# Mutating a minibinder against a Thermoflavifilum histidine phosphatase

The starting design was an 89-residue minibinder that rested mainly on its fourth and fifth helices, with help from helix 3 and the loops. Its target was a Thermoflavifilum protein of the histidine phosphatase superfamily (Branch 1).

Target sequence: MKGSSLSILCGVCLMMVACKRTPENSLTKIYLIPHAEAYPAFNGSLTWYGRLRAGDLRRWLQDSGVQRIYFNPFARCEHTADSLRAAKNIDTAYFRWDDSGTSLMQSIATHRDYGKHLLVIALPEEIPGILRALGVHQAPAQFPDTAFDQGFIIQIDHGSTSAVATRYGRPPLLPDTIRVPANYTE

Starting binder: MTKKQKEALIKKLVEYLKKYFTKEELDSVFESDLSDDEKADKLGKLLEKKKIKSQYAYIIAYYLINLDENPDFYMPKIKEYYNKLKKLD

Modelled complex:
Amino acid sequence: MKGSSLSILCGVCLMMVACKRTPENSLTKIYLIPHAEAYPAFNGSLTWYGRLRAGDLRRWLQDSGVQRIYFNPFARCEHTADSLRAAKNIDTAYFRWDDSGTSLMQSIATHRDYGKHLLVIALPEEIPGILRALGVHQAPAQFPDTAFDQGFIIQIDHGSTSAVATRYGRPPLLPDTIRVPANYTE
Amino acid sequence: MTKKQKEALIKKLVEYLKKYFTKEELDSVFESDLSDDEKADKLGKLLEKKKIKSQYAYIIAYYLINLDENPDFYMPKIKEYYNKLKKLD
Repeated sequence: MKGSSLSILCGVCLMMVACKRTPENSLTKIYLIPHAEAYPAFNGSLTWYGRLRAGDLRRWLQDSGVQRIYFNPFARCEHTADSLRAAKNIDTAYFRWDDSGTSLMQSIATHRDYGKHLLVIALPEEIPGILRALGVHQAPAQFPDTAFDQGFIIQIDHGSTSAVATRYGRPPLLPDTIRVPANYTE
Repeated sequence: MTKKQKEALIKKLVEYLKKYFTKEELDSVFESDLSDDEKADKLGKLLEKKKIKSQYAYIIAYYLINLDENPDFYMPKIKEYYNKLKKLD
């Protein structure tokens, strides 16, 4: 577990005083998380523990004013949002998997979602690129694929980005302890 | 989905579940006082015990537990995964 460098980034994620007072609609707030616990198949959906985590996500964000949920088209990413979407009528959008975060940035621009509160659910390997594309210069080189309860709260104000690491919900269930049904198939 | 379409799909899903579970097993989940999370955990254990092969069956089972929270959200998803499940048969 290499959480210490993320903790340092969170503790030093500067709320630069150089930011001018901005109208609320000019401040973009992004909750960036990995998908919840999932079966190991290529397009496997959430385990039961992952479904409970989807409920934790709803309890965390249902009153946070999320206006659009972005996910890539893998079942585990989309299904992580199921409980929040069932509780709130929140629009969604897809972005393509890439190493650079470019697809997400293009999708946000297409939907004119700057100045809004957004939720982004990504594969763990996408998270460093997304952080860099959003302007987080001290983004970690890797995001652990077992960090199901971790994420970032990112604020973008007139091109100035800050990010704070966060945790939500129940402790992660490691892959070695996930019950996989015998003969599981996609 | 229309009301008639929803009812027809639910009927097909109940008949599908009866292929794997007794009435007593289904009642122990769906007719219990358990929370939705506890129902999901119990149903997941039952699915594992029955050695259900398809993730689509697991997805449908979870959506059925939560169906009453928002039928308009869950029913189209259930239909999607039921169609995928049929293709595996």

Binder helices 4 and 5 laid aromatic and charged side chains along the target's helical stretch from Glu78 to Ala86. Helix 3 reached target Trp48 and Leu52, while binder Lys53 and Gln55 met the target's C-terminal tail.

Every structure and outcome here reflects how a prediction model saw the interface, not a laboratory measurement. A script chose the binder mutations, and each variant was compared with the current lead, initially the starting design.

## L43I, E48D, I52V and Y74S

Combining L43I, E48D, I52V and Y74S gave far lower predicted affinity. Only Tyr74 had touched the target consistently, resting against its Ala86. Serine may have been too small to replace the ring, but the variant could not be placed reliably, and the starting design stayed.

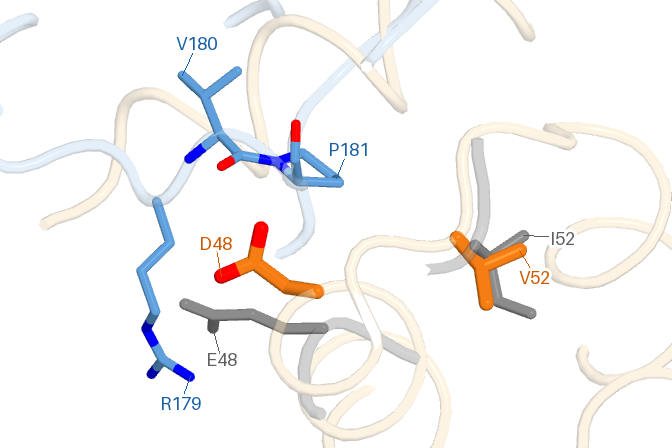
E48D and I52V overlaid on the earlier pose, with old side chains gray, new ones orange, and target Arg179, Val180 and Pro181 blue. Throughout, dashed lines are the polar contacts of just the one model drawn; the discussion ignores those that don't recur across predictions.

## K45M and Q55D

The K45M and Q55D variant underperformed badly in silico. Binder Gln55 had hydrogen-bonded to target Tyr184 and the backbones of target Asn43, Ser45 and Thr185. Aspartate's shorter, charged side chain cannot donate hydrogen bonds, so it probably suited this network poorly.

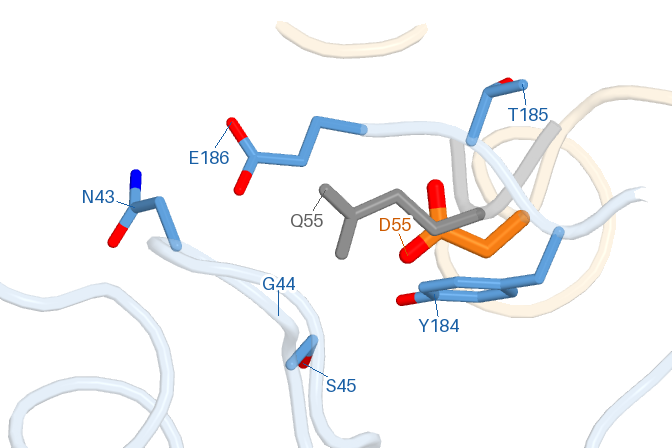
Q55D overlaid on the earlier pose beside target Asn43, Ser45, Tyr184 and Thr185.

## Y74H and L88K

Predicted affinity fell sharply with Y74H and L88K. In helix 5, Tyr74 had leaned on target Ala86, while Leu88 only grazed target Glu186. Both replacements were more polar, which could have disturbed the interface or the binder's own packing.

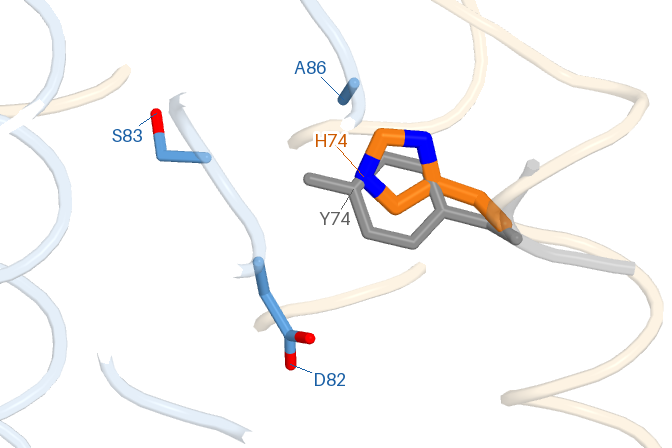
Y74H beside target Asp82, Ser83 and Ala86.

## E48Q, I59L and K77A

Together, E48Q, I59L and K77A left predicted affinity much lower. Binder Lys77 had formed salt bridges with target Glu78 and Asp82, which alanine cannot do. Binder Ile59 had fitted against target Ser45 and His79, where leucine's different branching may also have mattered.

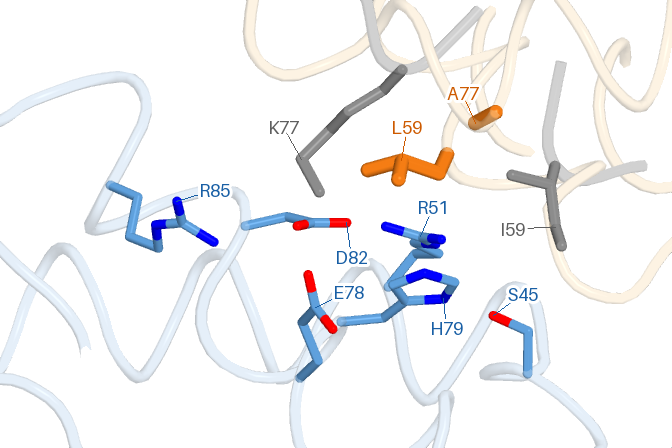
I59L and K77A overlaid on the earlier pose near target Ser45, Glu78, His79 and Asp82.

## K45R, K51E, Q55M and K77W

A variant carrying K45R, K51E, Q55M and K77W greatly underperformed the lead in silico. Methionine lacks the amide that binder Gln55 had offered the target's loop, and tryptophan lacks the charge that binder Lys77 had paired with target Glu78 and Asp82. Either loss could have contributed.

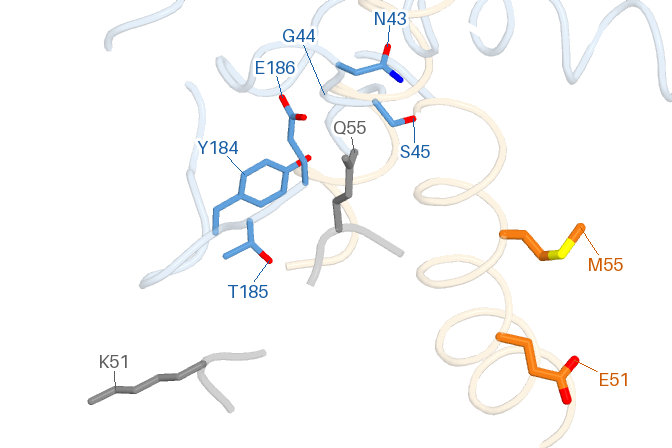
Q55M and K51E overlaid on the earlier pose near target Asn43, Ser45 and Tyr184.

## Y58W and Y62L

With Y58W and Y62L, predicted affinity dropped steeply. These helix 4 tyrosines had lain against target Pro181 and Arg51, respectively. Tryptophan may have been too bulky, while leucine gave up the flat face that often suits an arginine.

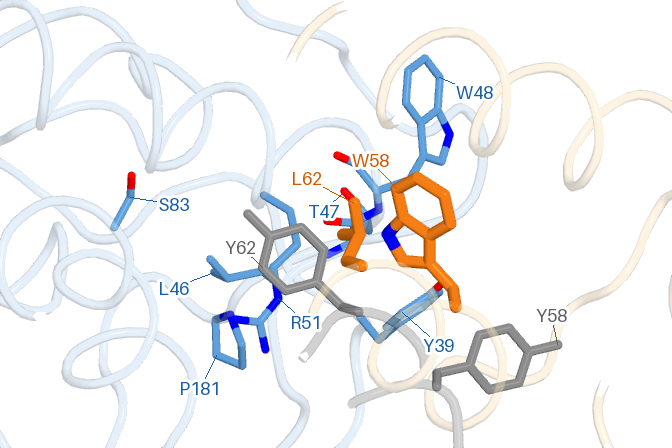
Y58W and Y62L with target Tyr39, Trp48, Arg51 and Pro181.

## A40V, Y58R and F73L

A40V, Y58R and F73L underperformed by a wide margin in silico. Binder Phe73 had covered target Asp82, Arg85 and Ala86, a patch leucine might fill less well. Arginine put a charge where binder Tyr58 had met target Pro181. Binder Ala40 had bonded to target Trp48 through its backbone, making valine's effect hard to judge.

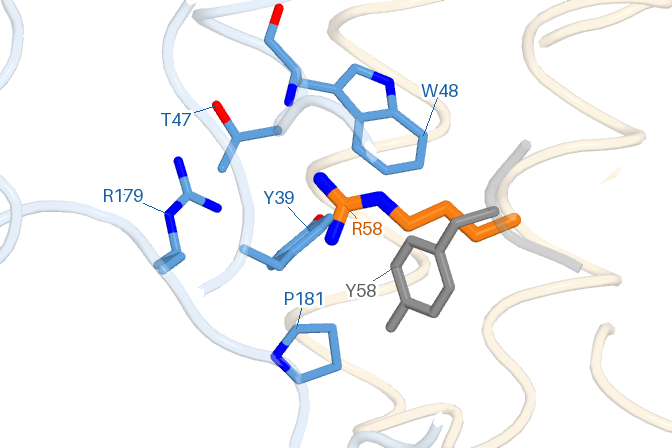
Y58R overlaid on the earlier pose near target Tyr39, Trp48 and Pro181.

## A40V, E48Y, Y74F and L88A

Predicted affinity was far lower after A40V, E48Y, Y74F and L88A. Phenylalanine kept the ring that binder Tyr74 had set against target Ala86, and valine could in principle keep the backbone bond to target Trp48. The old contacts offered no clear explanation.

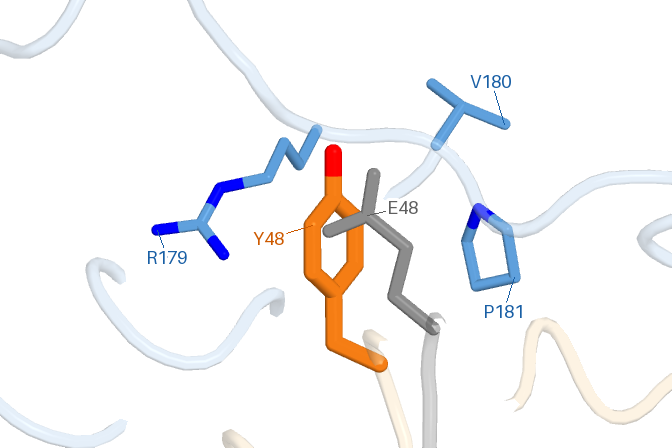
E48Y overlaid on the earlier pose near target Arg179, Val180 and Pro181.

## D37L, K51R, K53E and E69G

The set D37L, K51R, K53E and E69G fell well behind the lead in silico. It removed the acids behind the salt bridges from binder Asp37 to target Arg170 and from binder Glu69 to target Arg58. Glycine may also have loosened helix 4.

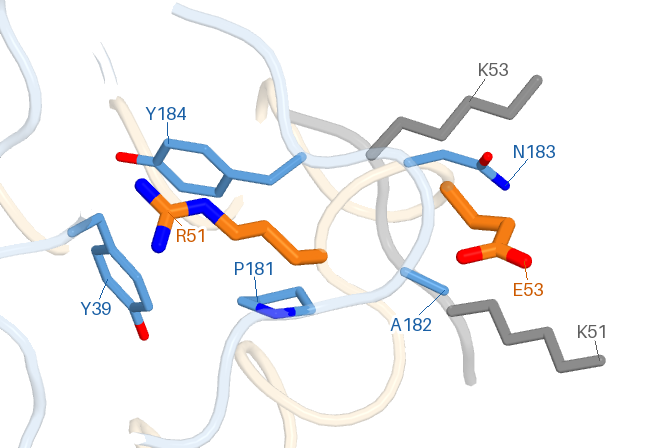
K53E and K51R overlaid on the earlier pose near target Pro181, Asn183 and Tyr184.

## D37P, E48R, K53F and F73W

Introducing D37P, E48R, K53F and F73W lowered predicted affinity greatly. Proline could not reproduce binder Asp37's salt bridge to target Arg170, and tryptophan might have crowded the patch around target Arg85. Binder Lys53 had hydrogen-bonded through its backbone, so the cost of replacing it was less clear.

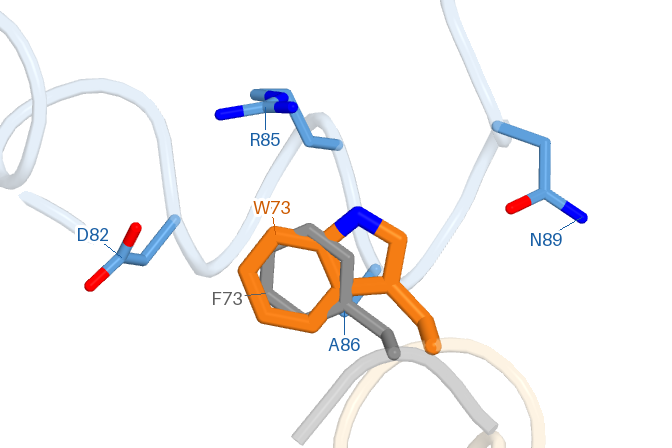
F73W beside target Asp82, Arg85, Ala86 and Asn89.

## D41L, Y56N and Y58V

In silico, D41L, Y56N and Y58V underperformed severely. Binder Tyr56 and Tyr58 had pressed against target Glu186 and Pro181, and smaller side chains plausibly lost that packing. Binder Asp41 had only brushed target Trp48.

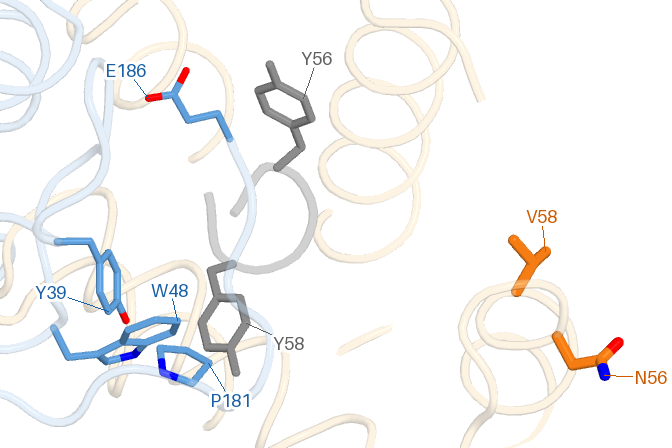
Y58V and Y56N overlaid on the earlier pose near target Trp48, Pro181 and Glu186.

## L43Q, E69R and F73I

Much lower predicted affinity followed L43Q, E69R and F73I. Reversing binder Glu69's charge probably turned attraction to target Arg58 into repulsion. The binder also lost its Phe73 ring over target Arg85 and Ala86, so the cause remained uncertain.

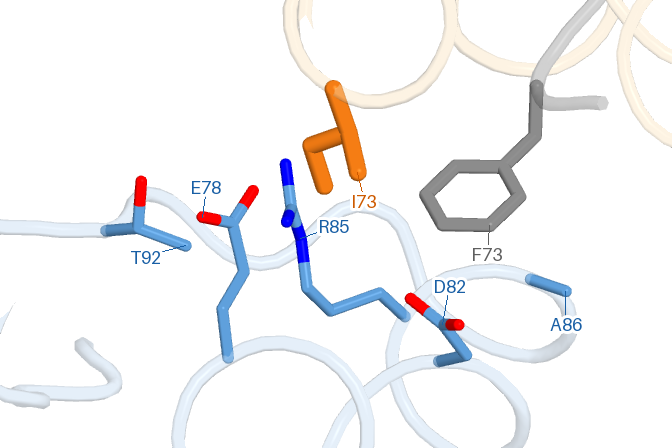
F73I overlaid on the earlier pose near target Asp82, Arg85 and Ala86.

## E48D, Y56F, Y62N and Y63D

The variant with E48D, Y56F, Y62N and Y63D strongly underperformed in silico, leaving the starting design as the current lead. Binder Tyr63 had touched and hydrogen-bonded to target Asp82, which would likely repel an aspartate. Y62N also removed the ring beside target Arg51.

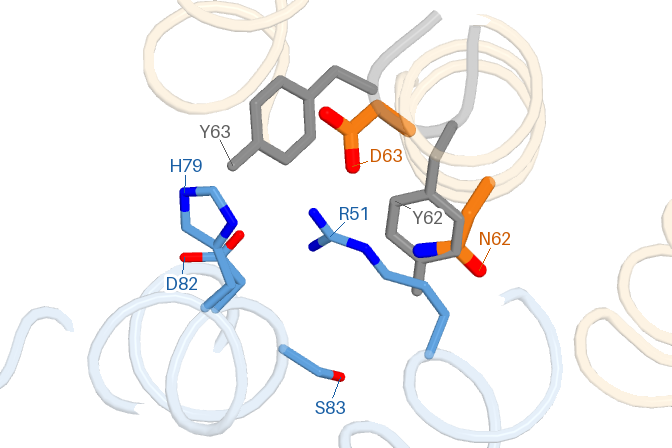
Y63D and Y62N with target Arg51, His79, Asp82 and Ser83.

## D41E and D89N

Predicted affinity was far higher with D41E and D89N, and this variant became the current lead. Where binder Asp41 had skimmed target Trp48, glutamate, longer by a methylene group, packed against it. Binder Lys45 settled on the same tryptophan, and binder Asp37 gained a salt bridge to target Arg59.

Binder Lys53 lost a backbone hydrogen bond to target Thr185, and binder Asn70 stopped packing against target Ala86. The binder's last residue made no lasting contact before or after, so extra reach at position 41 seemed the likelier explanation, though neither mutation was tried alone.

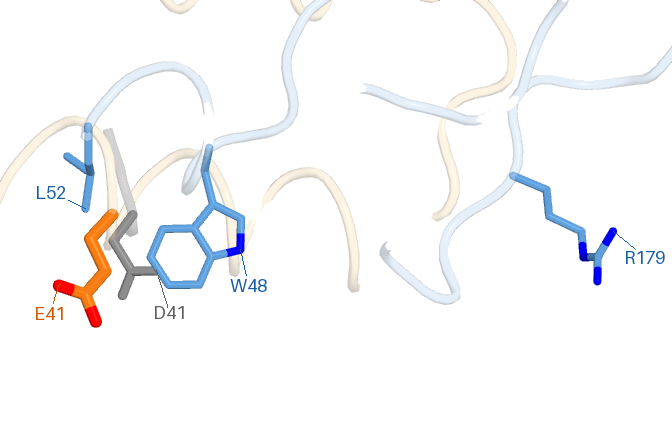
D41E beside target Trp48, Leu52 and Arg179.

## L47F, E48D and Y58F

L47F, E48D and Y58F outperformed the current lead in silico and were carried forward. In that lead, binder Tyr58 had rested on target Tyr39. Phe58 instead lay against target Trp48 and Arg51, suggesting that a ring without a hydroxyl fitted better there.

Binder Asp48 lost Glu48's hydrogen bond to target Tyr39, and binder Phe47 made no persistent contact. Elsewhere, binder Lys77 gained a salt bridge to target Asp82, while binder Gln55 and Ile59 let go of target Asn43 and His79, respectively. No single mutation could be credited.

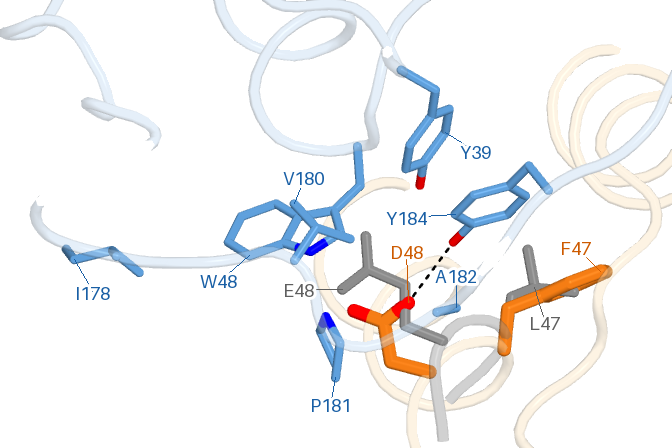
E48D and L47F with target Tyr39, Trp48, Pro181 and Tyr184.

## E31Y, A40I, I52V and S54N

Adding E31Y, A40I, I52V and S54N raised predicted affinity, and all four joined the current lead. Binder Ala40 had by now made only glancing contact with target Trp48 and Leu52, whereas the larger, hydrophobic isoleucine packed against the tryptophan. The three new loop residues had no regular target partners.

Binder Asp48 gained a hydrogen bond to target Tyr39. Binder Asp37 lost its salt bridges to target Arg59 and Arg170, but also escaped the like charge of target Asp56. Better packing may have helped offset the lost bridges.

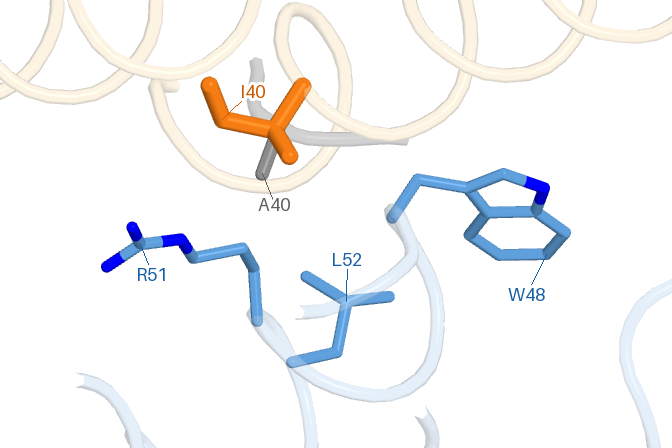
A40I beside target Trp48, Arg51 and Leu52.

## E41D, D48Y, Y63F and K77D

With E41D, D48Y, Y63F and K77D, predicted affinity plunged, and the current lead was kept. E41D shortened a side chain lying on target Trp48, and D48Y replaced one hydrogen-bonded to target Tyr39 and Trp48. Y63F removed the hydroxyl suited to target Asp82, while K77D put an acid where lysine had paired with target Glu78. Any of these could have hurt.

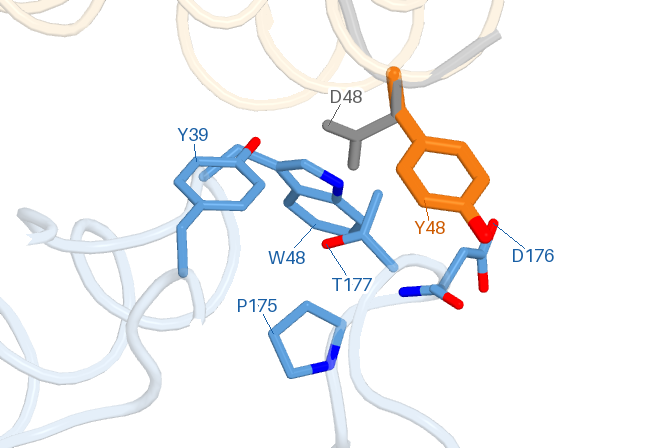
D48Y overlaid on the earlier pose near target Tyr39, Trp48 and Asp176.

## What the predictions favor

The best design carried E31Y, A40I, D41E, L47F, E48D, I52V, S54N, Y58F and D89N. It far outperformed the start in silico, and its interface was predicted with confidence.

Final binder: MTKKQKEALIKKLVEYLKKYFTKEELDSVFYSDLSDDEKIEKLGKLFDKKKVKNQYAFIIAYYLINLDENPDFYMPKIKEYYNKLKKLN

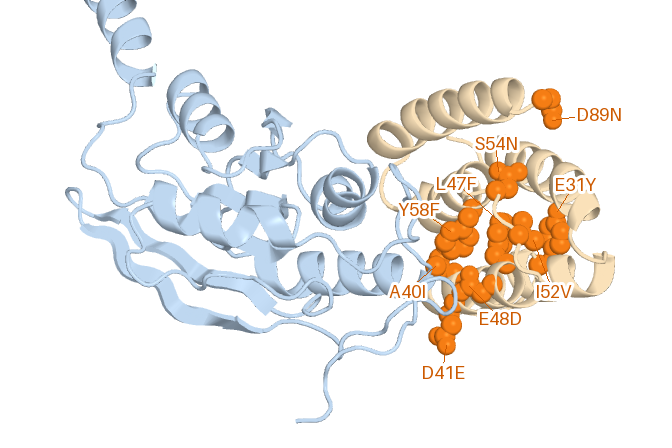
The final complex, with the target pale blue, the binder pale orange and side chains that differ from the start as orange spheres.

The predictions favor a binder that surrounds the target's Trp48, since every accepted variant added packing there. In the final binder this came from hydrophobic Ile40, long-chained Glu41 and Lys45, and aromatic Phe58, while Asp48 hydrogen-bonded to target Tyr39 and Trp48.

They also favor keeping the original contacts of helices 4 and 5. That means binder rings at Tyr62 against target Arg51, and at Phe73 and Tyr74 around target Ala86, plus branched Ile59 against target Ser45 and His79. The binder's hydrogen-bonding Gln55, Tyr63 and Tyr81 served the target's Ser45 backbone, Asp82 and His79, respectively. An acid at binder position 69 matched target Arg58, and a base at 77 matched target Glu78.

The predictions argue against resizing the rings at binder positions 62, 63, 73 and 74, removing or reversing those charges, or replacing Gln55. These warnings are tentative, because no rejected variant could be placed confidently on the target and each carried several mutations. E48D and I52V appeared in both rejected and accepted variants, so a poor combination need not rule out every mutation in it.